# Designing a nanobody against a bacterial 8-oxo-dGTP diphosphatase

Target, 8-oxo-dGTP diphosphatase: MCADRTTIVVAALLCEQARLLICQRAPTGEFPNKWEFPGGKLEPGEDPQAALRRELFEELAILAEIGEEVWRTEHQYPGYPPVRLLFFAVRSYSGTVENRVFQQVRWTALPDLVSYDFLEADRPLVESLASGEMLLSECEKPQS

Starting nanobody, numbered sequentially along the chain: EVQLVESGGGLVQAGGSLRLSCVASGITLDGRLLAWYRQPPGNERDWVATILRDRTLYADSVKGRFTVSRDNAKNTLYLQMNSLEPEDTATYYCWDDRYDIWGQGTLVTVSS

The predicted pose of the binder on its target:
């Protein structure tokens, strides 16, 4: 019986005033300089929303109210285990976004997302958001 | 069985101090995202403070007056509350993010 070796990764679609927070990976390490959404791997036995709250606190200094899973995909990069990516809307958060781990973070208008060199696994979601095919109700909220 | 048990609540005059404790059993608090919430009488539960490792975050209404901390040897989360105001009157709860577990609450009453 094959053991499930798929890595589960959670990521946040954190949107304000029709701008989505996107993050650039460090210039060293895995996938250098690629753009992604904030998040990370589940720890053993960890619920996906709990994992995402923890990752956002670590990476951005916010305590987030995690909403619905709005997108998921599976991908395998050459030389890496398969990943399952779960993307969640963020309903609200406490604190002020502070970049603690990324090379840079940017609040980016949805149509402009396609100008960034995203991780391959993220590109279908990025294209759907940029074209308006996928809508995020959280992007229509007033600035908190 | 995983449990969180709050204690240390009581009646205190405005300007006073209290220290709340949240003792965990069935889990180790080290390395976990933990928070304090409070529920004022007749109102919804409000976030107060969060701790993960050595990083903390506070609601604006309590900054500079409240301090969250953790003692890993005692497996206990603390909330030190100074300069208490009548508006701080509430039942205080600790919360563990990973298991989404709440304690039973401890009542703090601040008299004017």
């Amino acid at each position: 019986m094959c053991a499930d070796r798929t890595t589960i990764v959670v990521a946040a679609l954190l949107c304000e005033q029709a701008r989505l927070l996107i993050c650039q990976r460090a210039p060293t390490g895995e996938f250098p300089n690629k753009w992604e959404f904030p998040g990370g791997k589940l720890e053993p036995g960890e619920d996906p929303q709990a994992a995402l709250r923890r990752e956002l606190f670590e990476e951005l200094a916010i305590l987030a109210e995690i909403g619905e899973e709005v997108w998921r995909t599976e991908h395998q990069y050459p030389g890496y285990p398969p990943v399952r990516l779960l993307f969640f809307a963020v309903r609200s958060y406490s604190g002020t976004v502070e970049n603690r781990v990324f090379q840079q973070v940017r609040w980016t208008a949805l149509p402009d997302l396609v100008s960034y060199d995203f991780l391959e696994a993220d590109r279908p979601l990025v294209e759907s958001l940029a074209s308006g095919e996928m809508l995020l109700s959280e992007c229509e909220k007033p600035q908190s | 069985e995983v449990q969180l048990v709050e204690s240390g609540g009581g009646l205190v005059q405005a300007g006073g101090s209290l220290r709340l404790s949240c003792v965990a059993s069935g889990i180790t608090l080290d390395g976990r995202l933990l928070a304090w919430y409070r529920q004022p009488p007749g109102n919804e539960r409000d976030w107060v403070a969060t701790i993960l490792r050595d990083r903390t975050l506070y609601a604006d209404s309590v900054k500079g007056r409240f301090t969250v901390s953790r003692d890993n040897a005692k497996n206990t989360l603390y909330l030190q509350m100074n300069s208490l105001e009548p508006e701080d009157t509430a039942t205080y709860y600790c919360w563990d993010d990973r298991y989404d577990i709440w304690g039973q609450g401890t009542l703090v009453t601040v008299s004017s």

All structures and outcomes here are computational predictions, and none has been tested at the bench.

## 1. L52->I

In silico, L52->I underperforms the starting design by a wide margin. The binder's L52, in CDR2, lies against F57 and E58 on a target helix, while the mutant cannot be placed reliably. Isoleucine is just as hydrophobic, so its branch next to the backbone may be the problem.

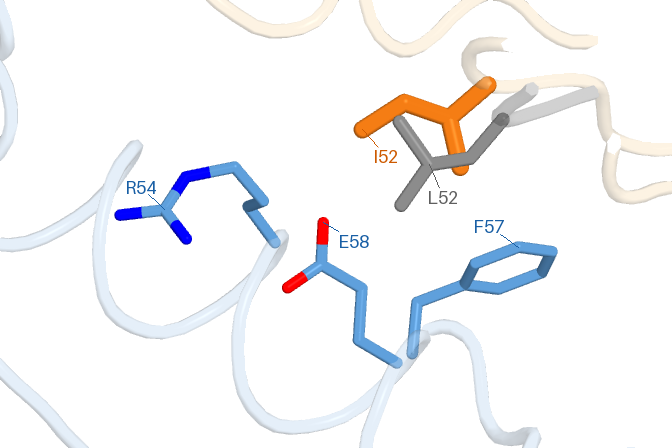
L52->I beside target R54, F57 and E58, with the old side chain gray, the new one orange and target residues blue. In every panel, a dashed line is a polar contact in that particular model; the discussion ignores those that don't recur across predictions.

## 2. R98->A

R98->A is computed to be strongly unfavorable. In CDR3, the arginine forms a salt bridge with target E43, hydrogen-bonds to the P44 backbone and rests against E46. Alanine only grazes target A50, probably lacking both the reach and the charge that this acidic loop suits.

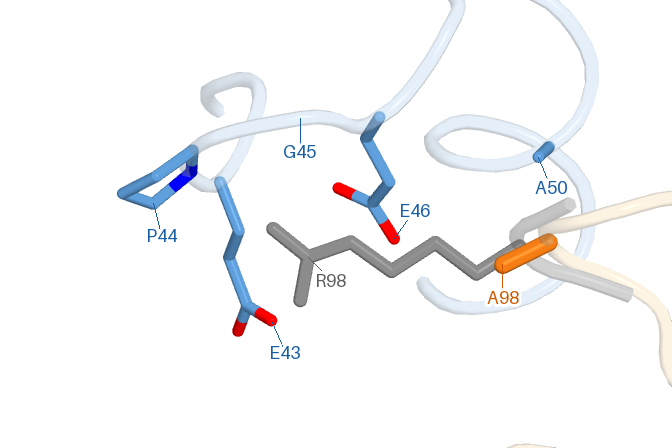
R98->A with target E43, P44, G45, E46 and A50.

## 3. L57->F

The L57->F mutant falls far short of the incumbent in silico. This CDR2 leucine nestles against target F57, I62 and G95. With phenylalanine there is no trustworthy pose, perhaps because a rigid ring needs more room than the site offers.

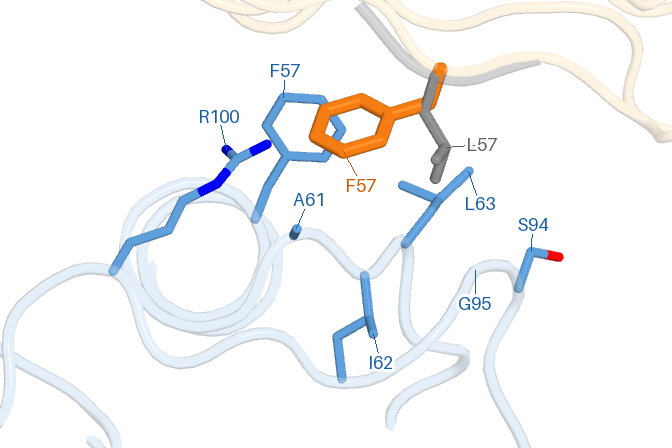
L57->F overlaid on the earlier design's pose, near target F57, I62 and G95.

## 4. L57->Y

L57->Y is computed to be highly unfavorable. Leucine's fit against target F57, I62 and G95 again gives way to an uncertain placement. A hydroxyl does not rescue the ring, which supports the idea of a size or shape limit.

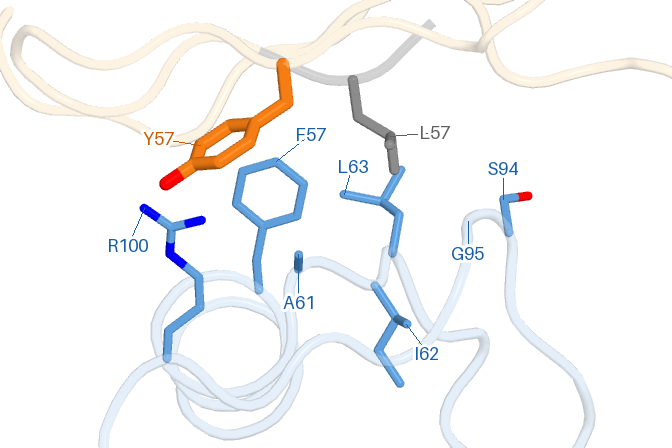
L57->Y among target F57, I62, L63 and G95.

## 5. L52->P

With L52->P, the design underperforms badly in silico, and no dependable complex emerges. Proline lacks the reach that takes leucine to target F57 and E58, and its constrained backbone could also distort CDR2.

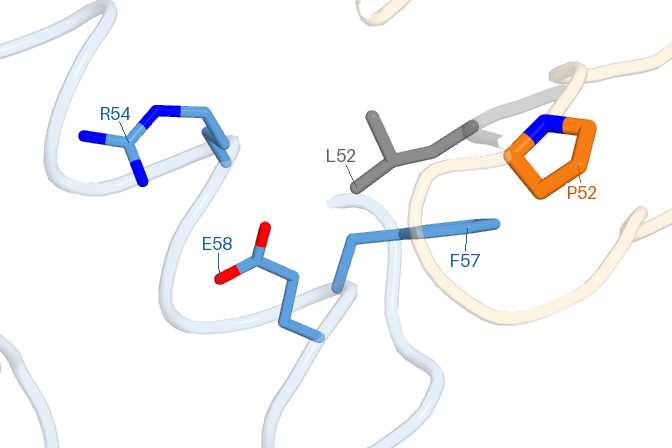
L52->P superimposed on the earlier design's pose, with target R54, F57 and E58.

## 6. R55->I

R55->I outperforms the incumbent in silico and is carried forward. The CDR2 arginine lay against target R100, putting like charges close together. Isoleucine still touches R100 and adds target F57 and E58, while the binder's L57 picks up target S94. Relief of repulsion and extra nonpolar contact probably both contribute.

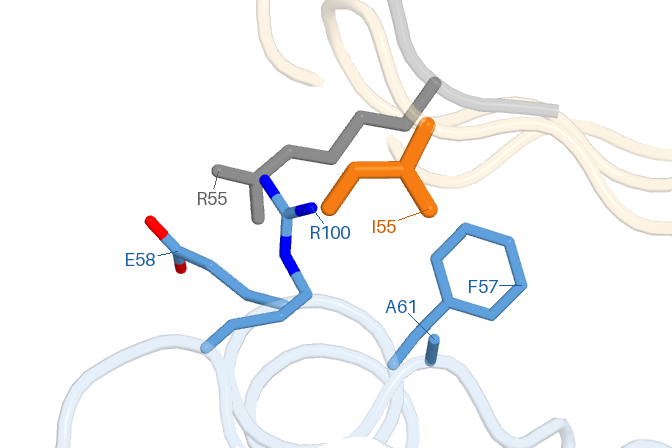
R55->I with target F57, E58, A61 and R100.

## 7. L57->T

The computed effect of L57->T is very unfavorable. Threonine keeps target F57 and meets A61, but gives up leucine's contacts with I62, S94 and G95. It seems too small and polar to cover this patch.

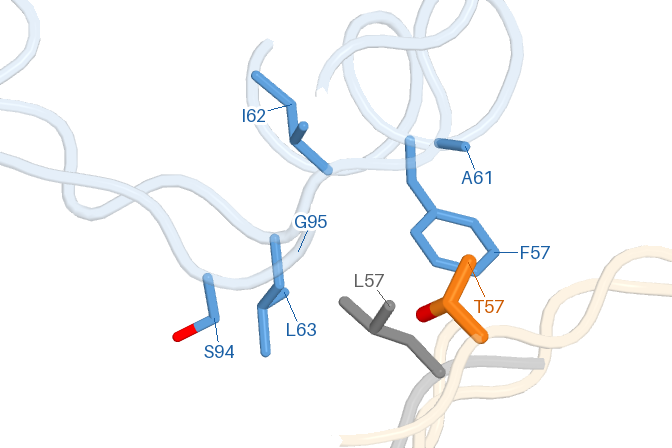
L57->T near target F57, A61, I62, S94 and G95.

## 8. D97->S

D97->S performs about as well as the incumbent in silico and is not kept. The CDR3 aspartate touches target A50 and R53 and forms a salt bridge with the latter. Serine instead hydrogen-bonds to that arginine through both side chain and backbone, while the binder's L57 loses target S94. A negative charge appears dispensable here if hydrogen bonds replace it.

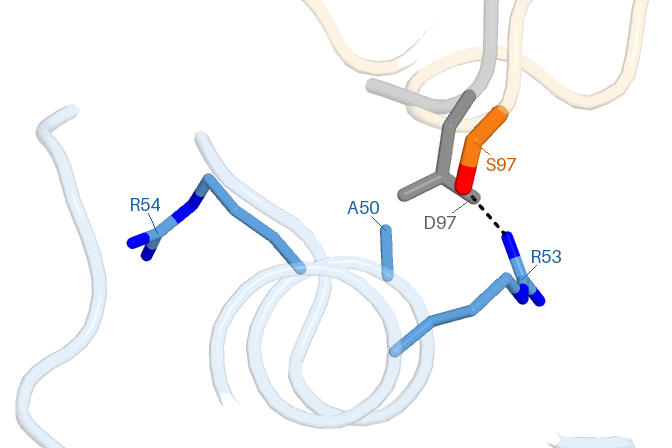
D97->S beside target A50, R53 and R54.

## 9. L33->M

L33->M is computed to be roughly neutral, so the incumbent stands. In CDR1, leucine contacts target R54 and F57, and the longer methionine also reaches target R53. Elsewhere, the binder's L57 gains target L63, but its D97 loses close packing with target A50 and R53. The gains and losses may simply cancel.

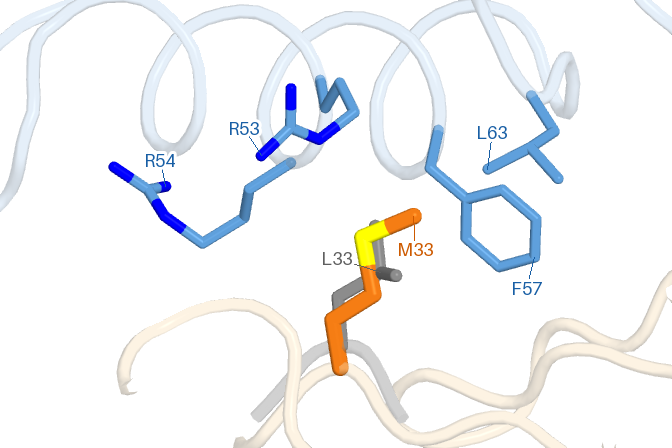
L33->M with target R53, R54, F57 and L63.

## 10. L57->I

The L57->I mutant outperforms in silico and becomes the incumbent. Isoleucine retains target F57 and I62, trading S94 and G95 for A61. Threonine, which also branches next to the backbone, reached A61 too but lost I62. Isoleucine's larger, wholly nonpolar side chain plausibly lets it cover both without the bulk of a ring.

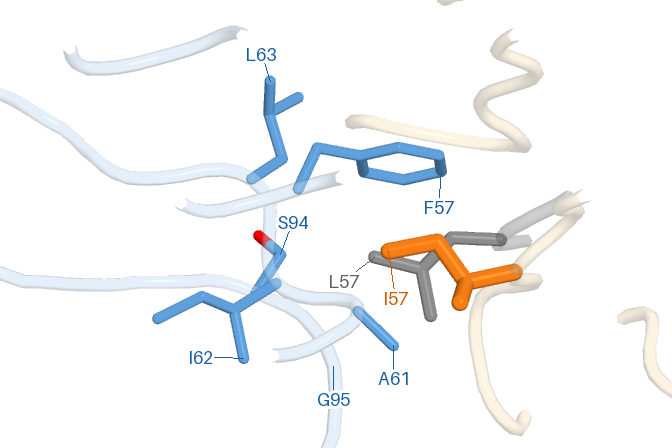
L57->I among target F57, A61, I62, S94 and G95.

## 11. I55->S

I55->S is computed to be unfavorable. In the incumbent, isoleucine leans on target F57 and R100. Serine keeps F57 and hydrogen-bonds to R100, and the framework residue W47 gains target G95. In CDR3, however, D97 loses target A50, and R98 loses its bonds to target E43 and P44. The smaller side chain may let the whole nanobody shift, at a cost the new hydrogen bond does not repay.

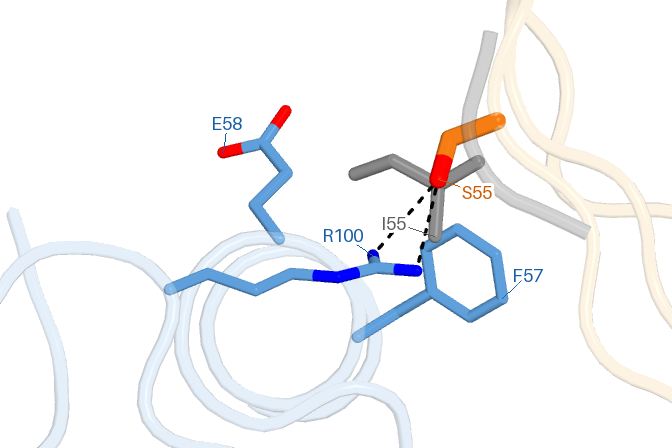
I55->S next to target F57, E58 and R100.

## 12. I57->K

I57->K trails the incumbent by a long way in silico. Lysine keeps target F57 and A61 and forms a salt bridge with target E98, while the binder's L52 gains target R54. Like threonine, though, it loses target I62. A new ion pair seems a poor substitute for a snug hydrophobic fit here.

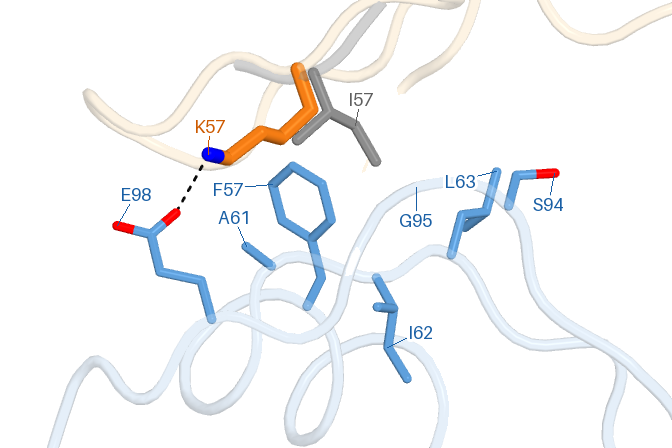
I57->K with target F57, A61, I62 and E98.

## 13. D97->N

The substitution D97->N is computed to be favorable and joins the incumbent. Asparagine gives up the salt bridge but stays against target A50 and R53, hydrogen-bonding to that arginine through side chain and backbone. It also bonds to the backbone of A50. Its amide can donate a hydrogen bond where aspartate cannot, and serine made no such link to A50, which may explain its advantage over both.

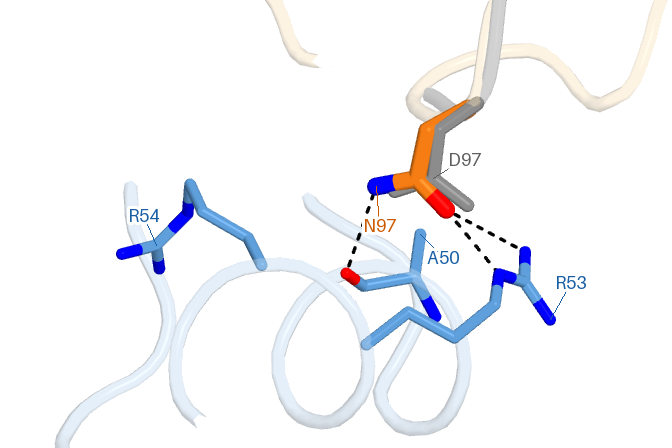
D97->N beside target A50, R53 and R54.

## 14. R98->P

R98->P underperforms the incumbent in silico. Like alanine, proline merely brushes target A50 and abandons E43, P44 and E46. The binder's L33 also loses the contact it now has with target R53. Both replacements suggest that arginine's hold on the acidic loop matters.

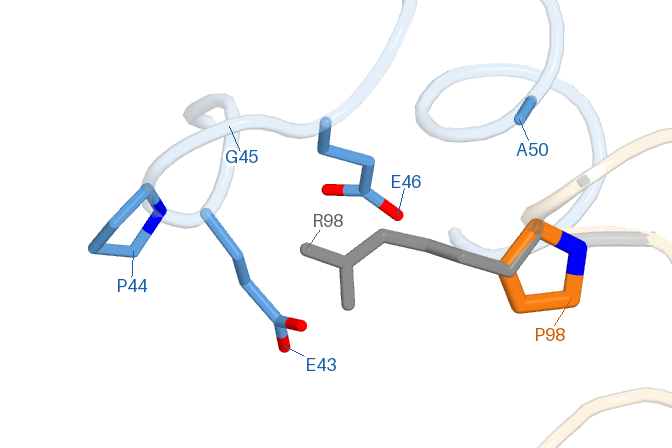
R98->P with target E43, P44, G45, E46 and A50.

## 15. T50->W

For T50->W, the computed result is unfavorable. The CDR2 threonine touches target F57, and tryptophan extends to L63 as well, while the binder's I55 regains target E58. However, the binder's I57 loses target I62, and its L33 loses target R53. The large ring may win its contact by displacing better-placed neighbors.

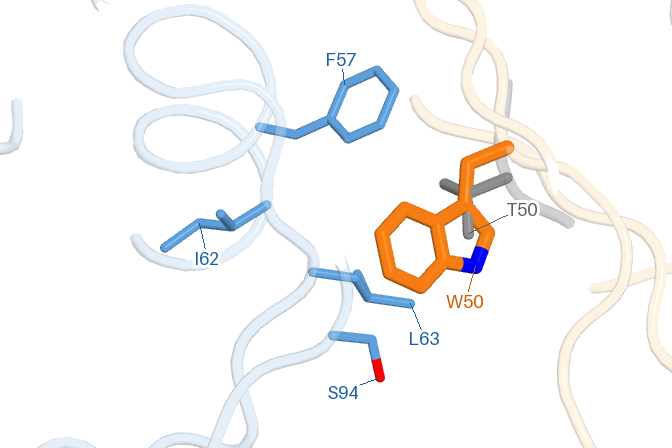
T50->W near target F57, I62, L63 and S94.

## 16. N97->H

In silico, N97->H underperforms severely. Histidine still touches target A50 but makes none of asparagine's hydrogen bonds, and both it and the binder's L33 lose target R53. Since aspartate, serine and asparagine all engage that arginine, the ring is probably too large or wrongly shaped to do so.

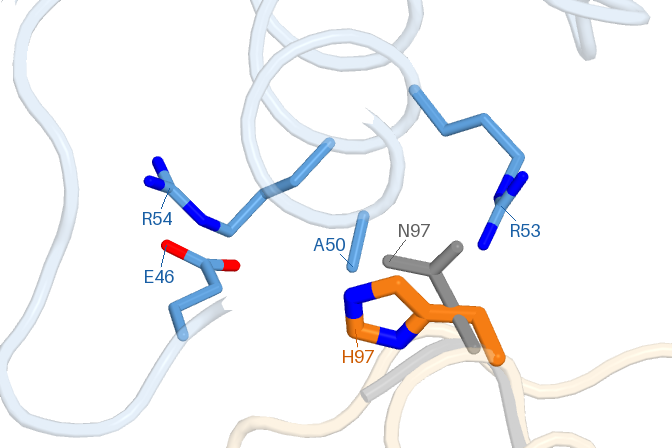
N97->H with target E46, A50, R53 and R54.

## 17. L52->Q

L52->Q comes out about level with the incumbent in silico, and leucine stays. Glutamine preserves the contacts with target F57 and E58 and adds a hydrogen bond to E58, with no clear benefit. Set beside isoleucine and proline, this suggests that shape matters more than hydrophobicity here: leucine and glutamine both extend from the backbone before branching.

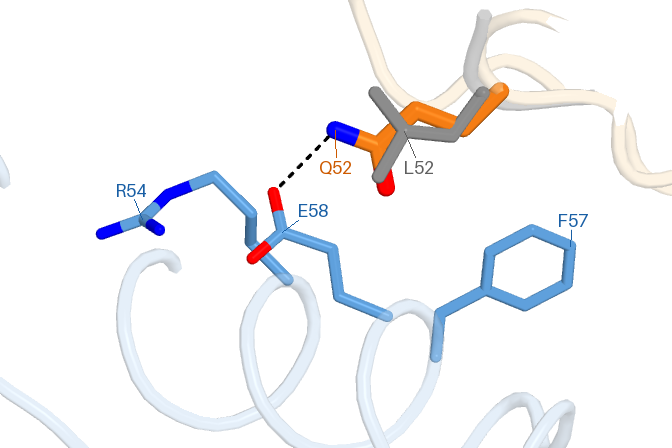
L52->Q beside target R54, F57 and E58.

## The final design and what the target wants

The best design carries R55->I + L57->I + D97->N. It far outperforms the starting nanobody in silico, and its interface is predicted with confidence.

Final sequence: EVQLVESGGGLVQAGGSLRLSCVASGITLDGRLLAWYRQPPGNERDWVATILRDITIYADSVKGRFTVSRDNAKNTLYLQMNSLEPEDTATYYCWDNRYDIWGQGTLVTVSS

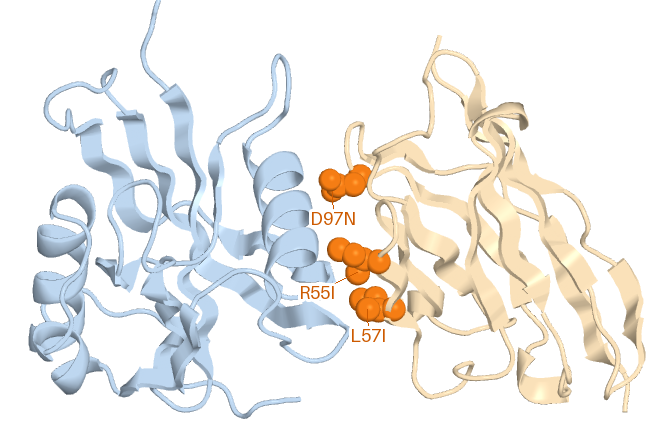
The final complex, with the target pale blue, the binder pale orange and the side chains that differ from the start as orange spheres.

The predictions favor a closely fitted, mostly nonpolar surface around target F57, supplied by the binder's L33, T50, L52, I55 and I57. Binder position 57 is the most selective: isoleucine, reaching target A61 and I62, does best, whereas aromatics, threonine and lysine do far worse than the aliphatic residues. Position 55 favors isoleucine over serine, and over an arginine facing target R100. Position 52 accepts leucine or glutamine, and position 33 leucine or methionine.

Polar contacts flank this core. The predictions favor a compact hydrogen-bonding residue at binder position 97, ideally asparagine, for target A50 and R53, and arginine at position 98 for the E43 to E46 loop. The binder's R53 pairs with target E58, its W47 touches target S94, and its W95 meets target R53 and L63, although these positions were never varied.

The changes to avoid, by these predictions, are large rings at binder positions 50, 57 and 97, isoleucine or proline at 52, and short side chains at 98. An added salt bridge or hydrogen bond is not expected to help when it comes at the expense of the surrounding fit.